Target, phage protein GP46 from Methyloversatilis (possibly one domain of it): MQPRIDPATGQYDGTRIGHLGNAVWLRIMTPLGSWWARPDVGSRLHELQRQKSLPRVASLAEQYARQALADLVSSGRAQSVAATATLNAGRLDLNVTVIDGTGRAWSYPFTQVLH
Starting antibody Fv, heavy chain then light chain: VH: DVQLQESGPSLVKPSQTLSLTCSVTGDIDDRSLLSWIRKFPGNRLEYMGYVASERILYYNPSLKSRISITRDTSKNQYYLDLNSVTTEDTATYYCANGAFVYWGQGTLVTVSA VL: DIVLTQSPATLSVTPGNSVSLSCRASQSVSNALHWYQQKSHESPRLLIKFTNRLESGIPSRFSGSGSGTDFTLSINSVETEDFGMYFCQQSLQQPMTFGGGTKLEIK

Predicted structure:
């Protein structure tokens, strides 16, 4: 099996899965506006803590995740991103799927995004 | 280089299941995804969905629960099952890689009684 | 679903002239808009990805521009091999969607 190189970073991915993995994590887990140097980076997921009983909370989480990741697509670092939220017994889990520029799929799970 | 080829029946009766195979030659791995796209009479294209693994798949909601896309990595084959077909499912069916650089030649499937 | 509306539906051109094809999205797709060519009895062929990135092996007479909701495919000095259908496609949001196509035909 040949080593894979992340085309967005040019880095060898045999020991580091994706510069995009770190970028996804940062965008999902950082509250939007909370990072002084980059107030444009982050998500609105923290706003859903007070709304977690609403029937549409999963769809809002998916929307907020897509919004947080949109610059990965616009910068050309990813071909597309998708987010799927699952509500199980008051726990919201989020799965982010990234299709990179070579057409390969990467999955990033986030458990208990909302308690 | 990657080569893709669709195969399966060209005629399917209404209410039956349309089953197609996409055979892939070339290097693929667990992260390679394959998409199914169909082109209706009148040149309208519809993205049907993709599969890369059991946990990395997507189905267009327009196909509701009728669609299943699976893979057999040992055979480098991908499968499309579309249940309960009607004449509105008559189309040319394509498989394509995740970057849409490599496409199969397409296979026309007619749904008729 | 994000609707992509292509115009005109048919465009007649004399070889050697230049043309522009329009694709408009019902909501912003950022730069995640791609262009395909499909000739009779052939599979779609990727021409341009991410608005303006020419795919390897595609002649430089093809170019793309736009952003957000309004996108253009330009063909400088159309050649006889360029006649066929042209589709735009967005990849920002699932389901990925295609435009209705523009037929480029000889005048």
């Amino acid at each position: 099996m040949q080593p894979r190189i992340d085309p967005a970073t040019g880095q060898y991915d045999g020991t580091r899965i994706g510069h995009l993995g770190n970028a996804v994590w940062l965008r999902i887990m950082t509250p939007l506006g909370s990072w002084w140097a980059r107030p444009d980076v982050g998500s609105r997921l923290h706003e859903l803590q007070r709304q977690k009983s609403l029937p549409r909370v999963a769809s809002l989480a998916e929307q907020y995740a897509r919004q947080a990741l949109a610059d990965l697509v616009s910068s050309g670092r990813a071909q597309s991103v998708a987010a799927t939220a699952t509500l199980n017994a008051g726990r919201l889990d989020l799965n982010v799927t990234v299709i990179d520029g070579t057409g390969r799929a990467w999955s990033y799970p986030f458990t208990q995004v909302l308690h | 280089d990657v080569q893709l080829q669709e195969s399966g029946p060209s005629l399917v009766k209404p209410s039956q299941t349309l089953s197609l195979t996409c055979s892939v030659t070339g290097d693929i791995d667990d992260r390679s995804l394959l998409s199914w796209i169909r082109k209706f009479p009148g040149n309208r294209l519809e993205y049907m969905g993709y599969v890369a693994s059991e946990r990395i798949l997507y189905y267009n909601p327009s196909l509701k629960s009728r669609i299943s896309i699976t893979r057999d990595t040992s055979k480098n084959q991908y499968y499309l099952d579309l249940n309960s077909v009607t004449t509105e499912d008559t189309a040319t069916y394509y498989c394509a890689n995740g970057a849409f650089v490599y496409w199969g030649q397409g296979t026309l499937v007619t749904v008729s009684a | 679903d994000i609707v992509l509306t292509q115009s005109p539906a048919t465009l007649s051109v004399t070889p050697g002239n230049s043309v522009s094809l329009s694709c408009r999205a019902s909501q912003s797709v950022s730069n995640a808009l791609h262009w395909y060519q499909q000739k009779s009895h052939e599979s779609p062929r990727l021409l341009i990805k991410f608005t303006n990135r020419l795919e390897s092996g595609i002649p430089s007479r093809f170019s793309g521009s736009g952003s957000g909701t309004d996108f253009t495919l330009s063909i400088n000095s159309v050649e006889t091999e360029d006649f066929g259908m042209y589709f735009c496609q967005q990849s920002l949001q699932q389901p990925m969607t295609f435009g209705g196509g523009t037929k480029l035909e000889i005048k």

Every structure and every ranking described here was computed; nothing was measured in the laboratory, and whether any of these designs binds is unknown. H: marks the binder's heavy chain and L: its light chain, while residues without a prefix belong to the target. Antibody numbering is sequential along each chain, not a standard antibody scheme.

The site combined a helical stretch (R66, A70, V73, S74, S75), strands (Q79 to A82, T97, I99, G103 to S107) and the loops joining them (G76, A78, G101, T102). Most of it was small, neutral or greasy. Its charged residues, R66 and R104, were both positive.

In the starting model, CDR-H1 did much of the heavy chain's work. H:D29 formed a salt bridge with R104, and H:R31 lay against R104 and W106 while sharing a backbone-to-backbone hydrogen bond with A105. H:L33 and H:Y50 covered I99, H:I56 covered A105 and S107, and the backbone of H:G98 bonded to Q79. On the light chain, the side chains of L:N31, L:R53 and L:S91 bonded to the backbones of S74, S75 and Q79, and L:L92 sat on V73. This design was the first reference.

## Step 1

The mutations were H:A52S, H:G98D and L:A32G. Together they ranked lower than the reference, which stayed in place. H:A52 had lightly touched A105, L:A32 had lightly touched V73, and H:G98 had offered its backbone to Q79. The variant's own contacts could not be modelled reliably. One possible reason is that H:G98D put a charged side chain where glycine had none, but the three mutations were not separated.

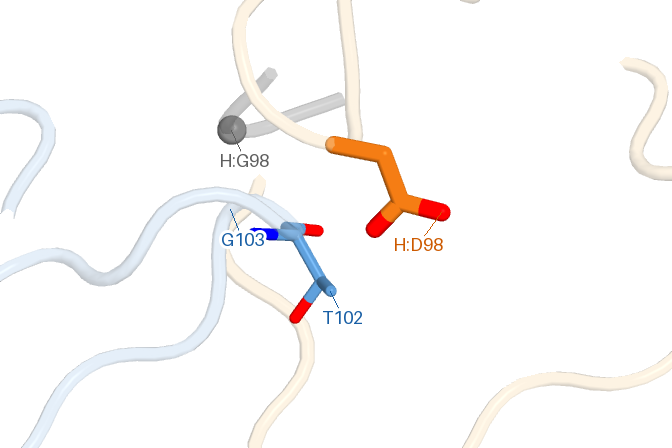
H:G98D laid onto the earlier design's pose, near target residues T102 and G103, with the old side chain gray, the new one orange and the target blue. Throughout, dashed lines are the polar contacts of just the one model drawn; some don't hold up in repeat predictions, and the text doesn't count them.

## Step 2

Next came H:L57N, L:L92F and L:Q93K. The set underperformed the reference in silico and was not carried forward. Neither H:L57 nor L:Q93 had a steady contact with the target, whereas L:L92 rested on V73. No dependable model showed where the new side chains went. The bulkier ring of L:L92F may have been harder to fit beside V73, though the added charge of L:Q93K could equally have mattered.

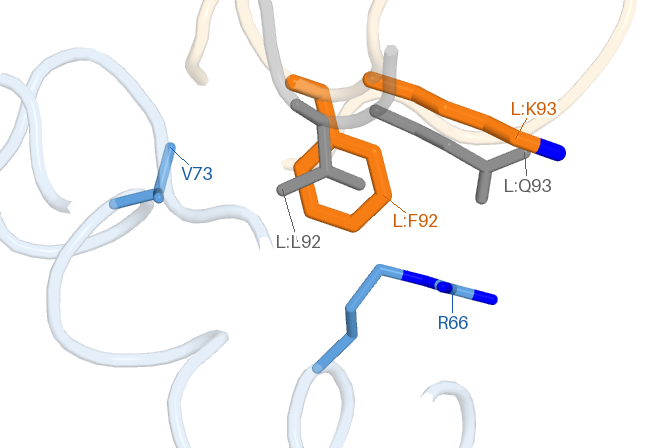
L:L92F and L:Q93K, with target residues R66 and V73.

## Step 3

This step combined H:R31Y, H:G98L and L:F50S. It was expected to reduce affinity, so the reference did not change. H:R31 had sat uncomfortably close to another positive residue, R4, yet it also covered R104 and W106 and held A105 through its backbone. L:F50 had brushed V73, A78 and Q79, and H:G98 had its backbone bond to Q79. The replacement contacts were too uncertain to read. Swapping L:F50 for a small polar serine probably gave up greasy surface, but the blame cannot be assigned to one mutation.

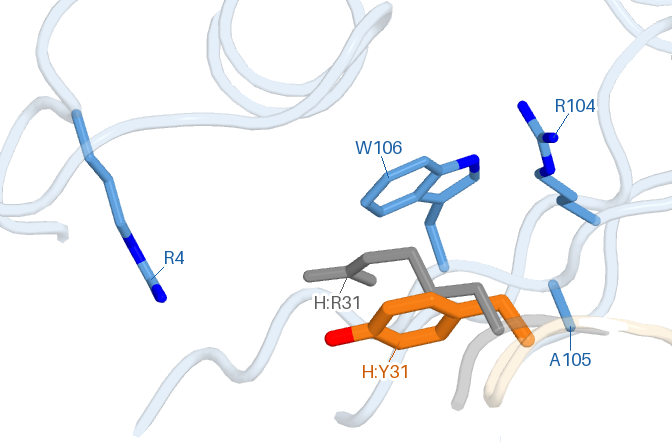
H:R31Y, with target residues R4, R104, A105 and W106.

## Step 4

H:L57I, H:V101K and L:L92V were introduced together. The trio ranked higher than the reference and replaced it. H:57 and H:101 had no steady target contact before or after. L:V92 lost the firmer hold that leucine had on V73, but lightly touched V73, Q79, S80 and V81. The smaller side chain may have settled more easily among these neighbors. That remains a guess, because two of the three mutations left no trace in the contacts and none was tested alone.

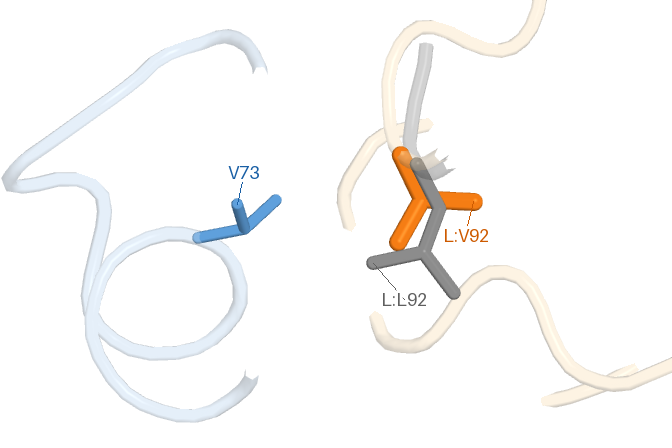
L:L92V, with target residue V73.

## Step 5

The mutations here were L:S30R and L:Q94M. Their predicted effect was a large drop in affinity, and the reference was kept. L:S30 had only grazed S74, while L:Q94 had lightly touched S80, A82 and I99. The variant's binding pose was not settled enough to show what replaced those contacts. Trading the polar amide of L:Q94 for a greasy methionine may have suited S80 poorly, but the long positive arginine at L:30 arrived at the same time.

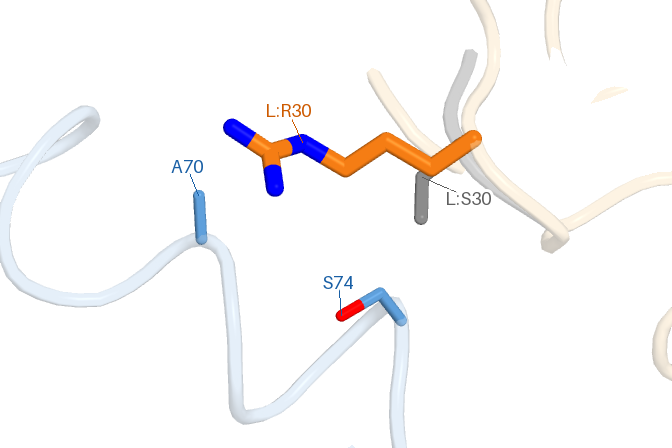
L:S30R, with target residues A70 and S74.

## Step 6

L:S30R was tried again, this time beside L:M96L. The pair underperformed in silico, and the reference stood. L:M96 had made light contact with S80 and I99, and L:S30 again started from a slight contact with S74. Methionine and leucine are both greasy and similar in size, so simple chemistry offers no clear reason for the fall. With no trustworthy model of the new contacts, the result stays unexplained.

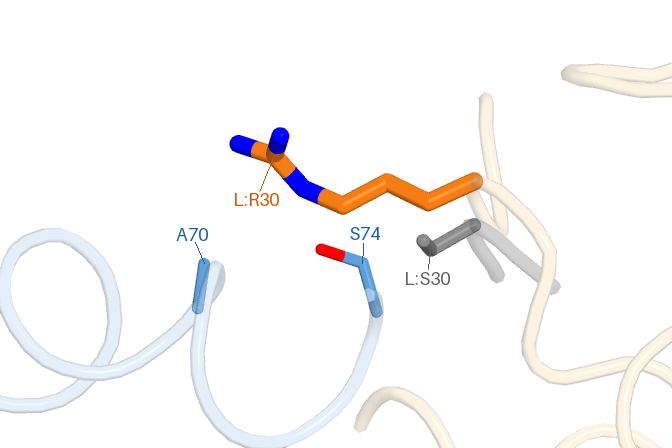
L:S30R, with target residues A70 and S74.

## Step 7

Two neighbors in CDR-L2 changed: L:F50Y and L:R53Y. The double mutant ranked far lower than the reference and was dropped. L:F50 had been nestled against G76 and Q79, and L:R53 had lightly touched S75 and G76. Tyrosine keeps the ring of phenylalanine but adds a polar hydroxyl, while at L:53 it removes a positive charge. Either change could have disturbed this patch. The variant's pose was too uncertain to tell them apart.

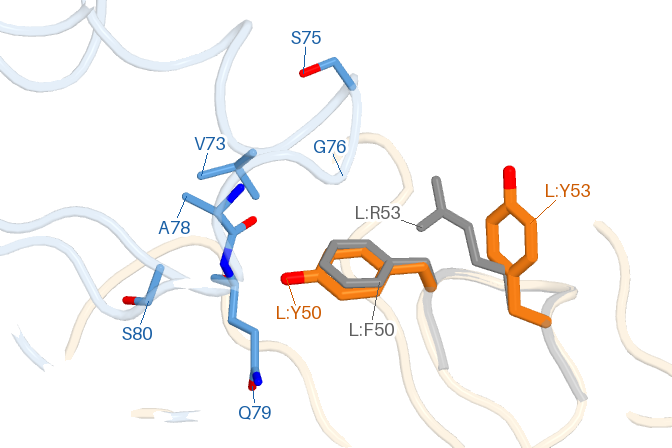
L:F50Y and L:R53Y laid onto the earlier design's pose, with target residues V73, S75, G76, A78, Q79 and S80.

## Step 8

H:S32F was paired with L:S30R. This pair outperformed the reference in silico and became the new one. L:R30 now lay along A70 and S74, where L:S30 had only grazed S74. The heavy chain appeared to give something up: H:F32 lost the light touches that H:S32 had on G103 and R104, H:D29 no longer packed against R104, and H:L33 lost a backbone bond with G103. The gain may therefore have come from the longer reach of L:R30. Its two earlier failures show that the outcome depended on its partners, and H:S32F was never tested alone.

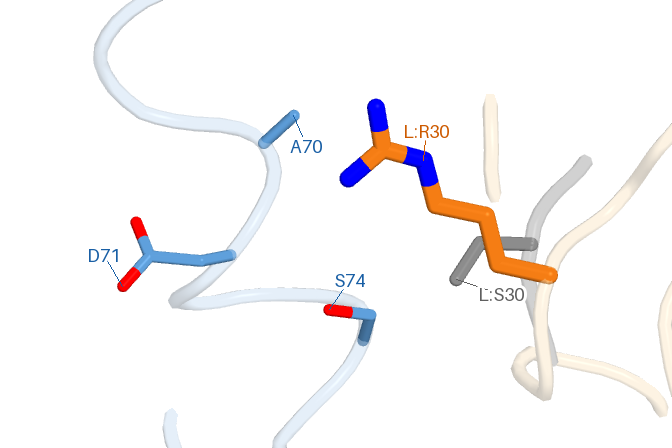
L:S30R, with target residues A70, D71 and S74.

## Step 9

H:N97K, H:G98Y and L:R30L were combined. They ranked lower than the reference and were not kept. L:L30 held A70 and S74 as arginine had, and added V73. H:F32 gained contact with T102 and R104, and H:L33 regained its backbone bond with G103. Against this, the side chain of H:R31 lost its hydrogen bond to the backbone of A105. H:Y98 lightly touched only T102, where glycine had been close to Q79, I99 and G103. H:N97 lost its slight contact with T102 on becoming lysine. The large ring at H:98 may have disturbed the fit, which would mean that extra greasy contact elsewhere did not make up for it.

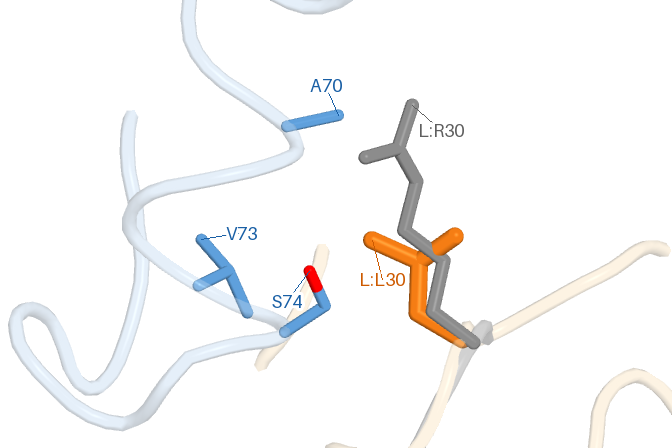
L:R30L with the old binder laid onto the new pose, near target residues A70, V73 and S74.

## Step 10

The mutations were H:R31P, L:N31S and L:F50Y. The combination was expected to reduce affinity greatly, and the reference remained. Three established contacts were altered at once. H:R31 had covered R104 and W106 and bonded to A105 through both backbone and side chain. L:N31 had used its side chain to bond to the backbone of S74, and L:F50 had lain on V73 and G76. Proline cannot replace arginine's long polar side chain, which may explain part of the loss. The model was too unsure to divide it among the three.

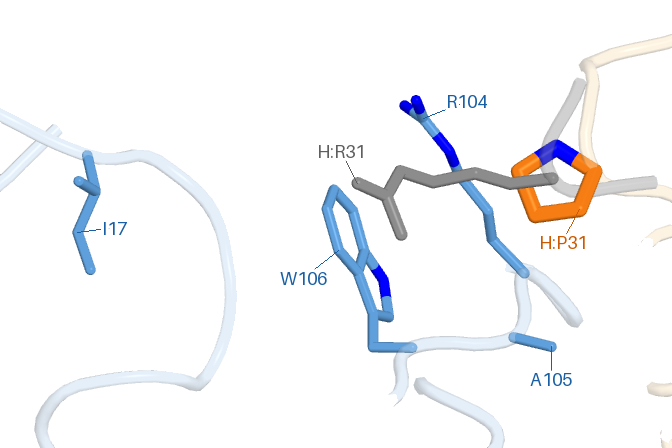
H:R31P, with target residues I17, R104, A105 and W106.

## Step 11

A single mutation, H:D29I, was tested. It ranked lower than the reference, which was retained. H:D29 had formed a salt bridge with R104. H:I29 still lay against R104, but a greasy side chain cannot pair with a positive charge. Losing that pairing is the likely reason for the decline, and no other contact change was recorded.

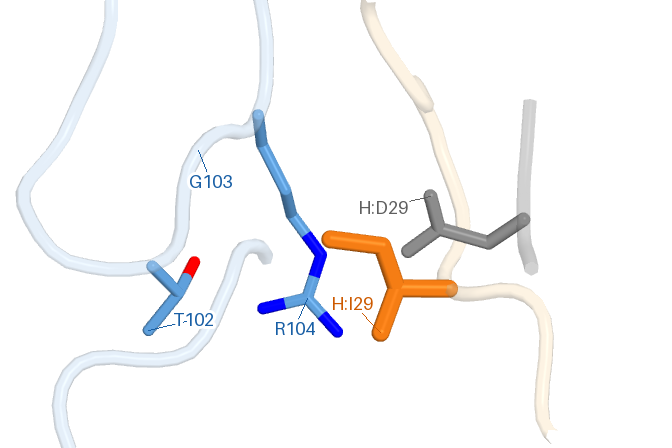
H:D29I, with target residues T102, G103 and R104.

## Step 12

H:D29E and H:Y50F were made together. They underperformed the reference in silico, so neither was carried forward. H:F50 spread its contact from I99 to A82 and T97 as well, and L:Q94 also gained A82. At H:29, however, glutamate rested on R104 without the salt bridge that aspartate had made. The longer acid kept the charge but perhaps not the fit. Because H:Y50F also removed a hydroxyl, the drop cannot be pinned on H:D29E.

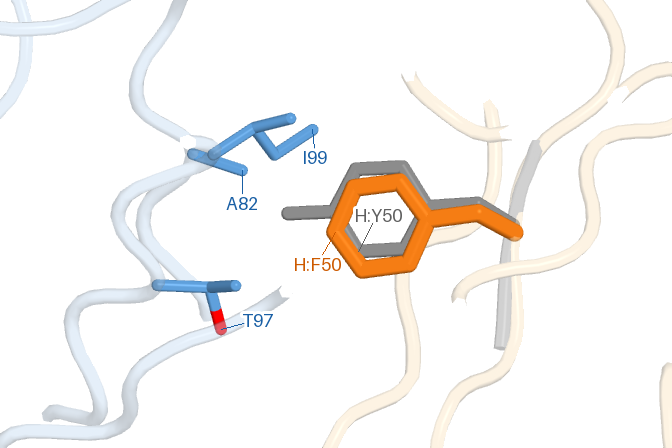
H:Y50F with the old binder laid onto the new pose, near target residues A82, T97 and I99.

## Step 13

H:R31P was now tested by itself. Its predicted affinity fell far below that of the reference, which stayed unchanged. The model placed the binder differently on the target, with H:P31 against W25 and M29 instead of R104, A105 and W106. Proline lacks arginine's long polar side chain and stiffens the backbone, so it probably could not preserve the original contacts. This test ties a large loss to H:R31P alone.

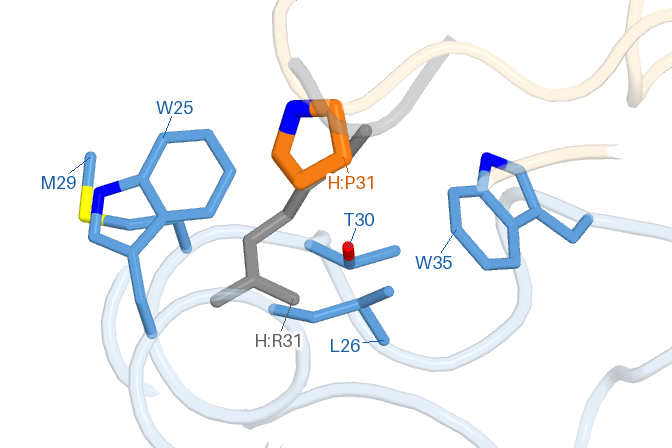
H:R31P with the old binder laid onto the new pose, near target residues W25, L26, M29, T30 and W35.

## Step 14

H:A99M was another single mutation. It ranked far lower, and the reference was kept. H:A99 had lightly touched Q79, G101, T102 and G103. Methionine is much longer than alanine, and the likeliest explanation is that the space beside these residues could not take it. The variant's pose was not reliable enough to confirm a clash.

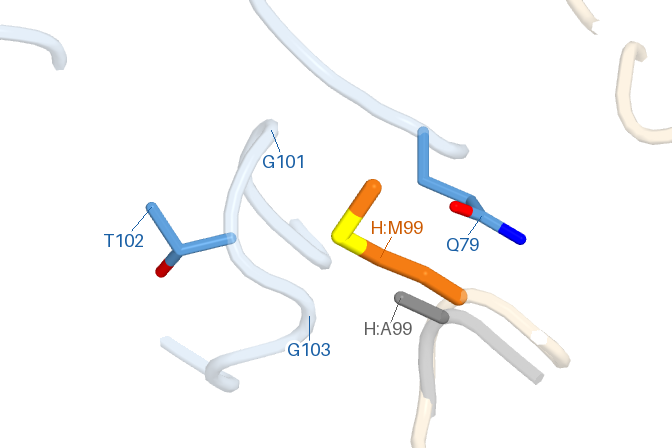
H:A99M, with target residues Q79, G101, T102 and G103.

## Step 15

L:S91N was tested alone. It was expected to enhance affinity, and it became the reference. The side chain of L:S91 had bonded to the backbone of Q79. L:N91 gave up that bond, formed one with S80 instead and also lay against S80. L:R30 lost its contact with S74 but kept A70. Asparagine's longer polar side chain probably suited S80, itself a polar residue.

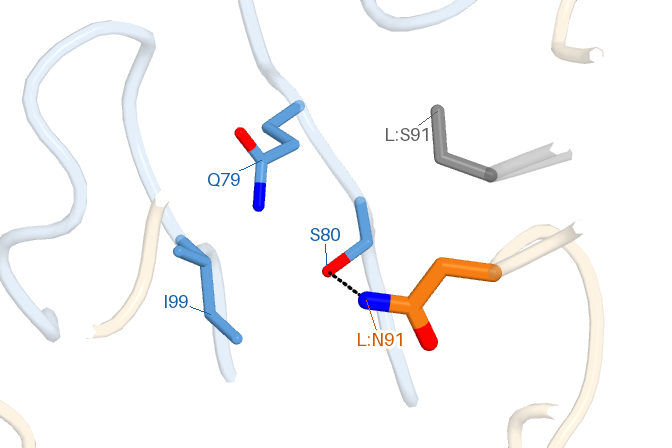
L:S91N, with target residues Q79, S80 and I99.

## Step 16

H:D29Q, H:A52L and H:I56V changed together. The triple mutant ranked far lower and left the reference in place. Some contacts grew: H:L52 lay on A105, H:Y50 reached A82, L:R30 regained S74, and H:Q29 bonded to the backbone of T102 while still resting on R104. But H:Q29 no longer had a salt bridge with R104. H:V56 gave up the firm cover on A105 and S107 for light touches on N95, T97 and S107. The side-chain bonds from H:R31 to A105 and from L:N91 to S80 also disappeared. Neutral glutamine's loss of charge pairing is one plausible contributor among several.

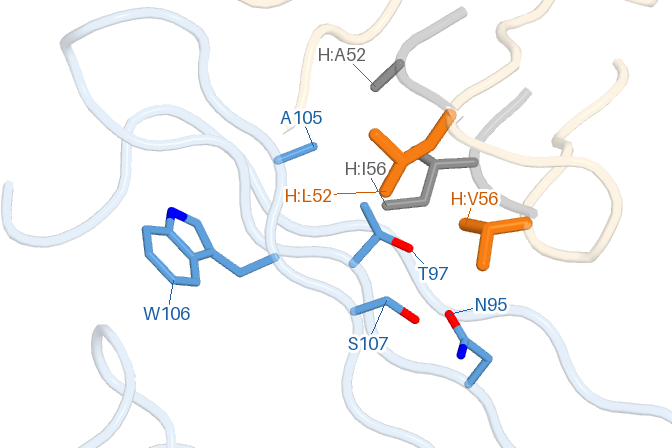
H:I56V and H:A52L, with target residues N95, T97, A105, W106 and S107.

## Step 17

L:R53I was made alone. It ranked lower than the reference and was not adopted. The side chain of L:R53 had bonded to the backbone of S75, while L:I53 had no steady contact with the target. Isoleucine cannot form such a hydrogen bond with its side chain, which probably accounts for much of the loss. L:N91 also lost its bond to S80, although H:Y50 gained contact with I99 and L:R30 with S74.

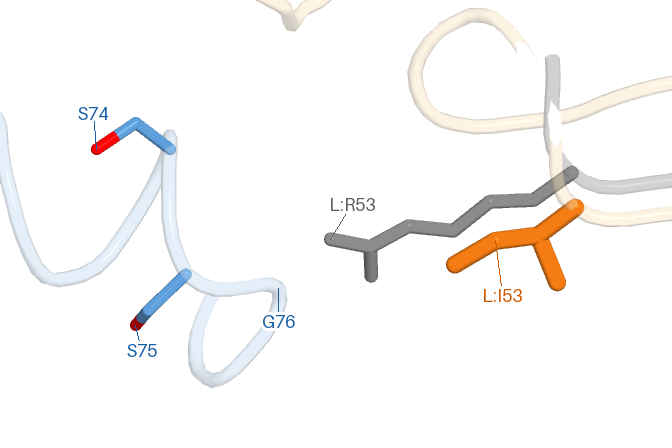
L:R53I, with target residues S74, S75 and G76.

## Step 18

The last set was H:R31P, H:L33F and L:A32L. It was expected to reduce affinity greatly, and the reference held. H:R31 had its full set of contacts with R104, A105 and W106, H:L33 covered I99 and A105, and L:A32 lightly touched V73. Since H:R31P had already caused a large predicted loss alone, it probably dominated here too. The step therefore says little about H:L33F or L:A32L, and the new contacts could not be modelled with confidence.

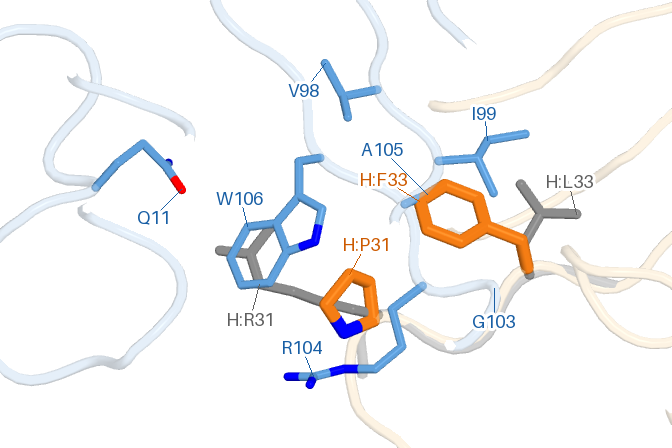
H:R31P and H:L33F laid onto the earlier design's pose, with target residues Q11, V98, I99, G103, R104, A105 and W106.

## The final design

The best design overall was the one reached at step 15. It differed from the start by H:S32F, H:L57I, H:V101K, L:S30R, L:S91N and L:L92V, and it ranked far higher than the start. Its interface was modelled with moderate confidence.

Final antibody Fv, heavy chain then light chain: VH: DVQLQESGPSLVKPSQTLSLTCSVTGDIDDRFLLSWIRKFPGNRLEYMGYVASERIIYYNPSLKSRISITRDTSKNQYYLDLNSVTTEDTATYYCANGAFKYWGQGTLVTVSA VL: DIVLTQSPATLSVTPGNSVSLSCRASQSVRNALHWYQQKSHESPRLLIKFTNRLESGIPSRFSGSGSGTDFTLSINSVETEDFGMYFCQQNVQQPMTFGGGTKLEIK

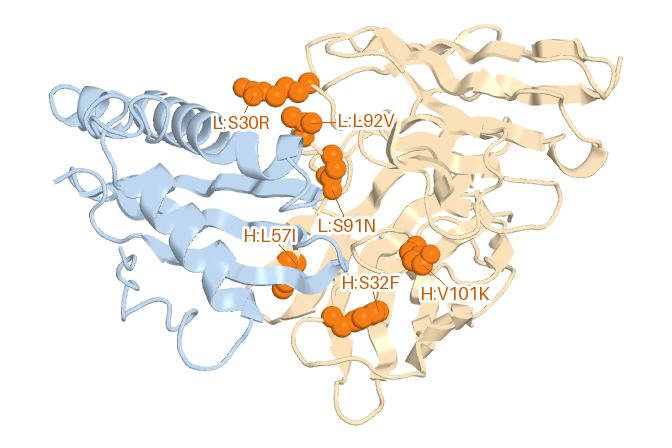
The whole final complex, with the target pale blue, the binder pale orange and the side chains that differ from the start shown as orange spheres.

## What this target wants from a binder

The predictions favored an acidic residue at H:29 to pair with R104. Aspartate did this best: isoleucine alone ranked lower, and glutamate and glutamine ranked lower in combinations. They also favored arginine at H:31, despite its closeness to positive R104, because it held A105 and covered W106. Proline there was the clearest change to avoid. Tyrosine also fared poorly, but only in a mixed set.

CDR-H3 favored small residues where it met the strands and loops. H:A99M alone brought a large predicted loss. Aspartate, leucine and tyrosine at H:98 all appeared in lower-ranking sets, which hints that glycine belongs there without proving it. Greasy side chains at H:33 and H:56 covered I99, A105 and S107, and the changes tried at both positions sat in losing combinations.

On the light chain, polar side chains that can hydrogen-bond suited the serine-rich stretch. L:N91 reached S80 and gave the one gain isolated to a single mutation. L:R53 held the backbone of S75, and replacing it with isoleucine cost predicted affinity. L:N31 held the backbone of S74, though its replacement was tested only alongside other mutations. L:F50 offered a greasy ring to V73 and G76, and sets containing serine or tyrosine there ranked lower.

Two further preferences are less certain. Arginine at L:30 reached A70 and was part of one gain, but also of two losing pairs. Valine at L:92 came in with a winning set, while phenylalanine came in with a losing one, so a modest greasy side chain seems the safer choice near V73.

Overall, the predictions favored keeping the charge pairing with R104, the hold on A105 and the polar contacts along S74, S75 and S80. They disfavored bulk at H:99 and proline at H:31. Added contacts alone were a poor guide, since several lower-ranking variants gained some while losing one of these anchors.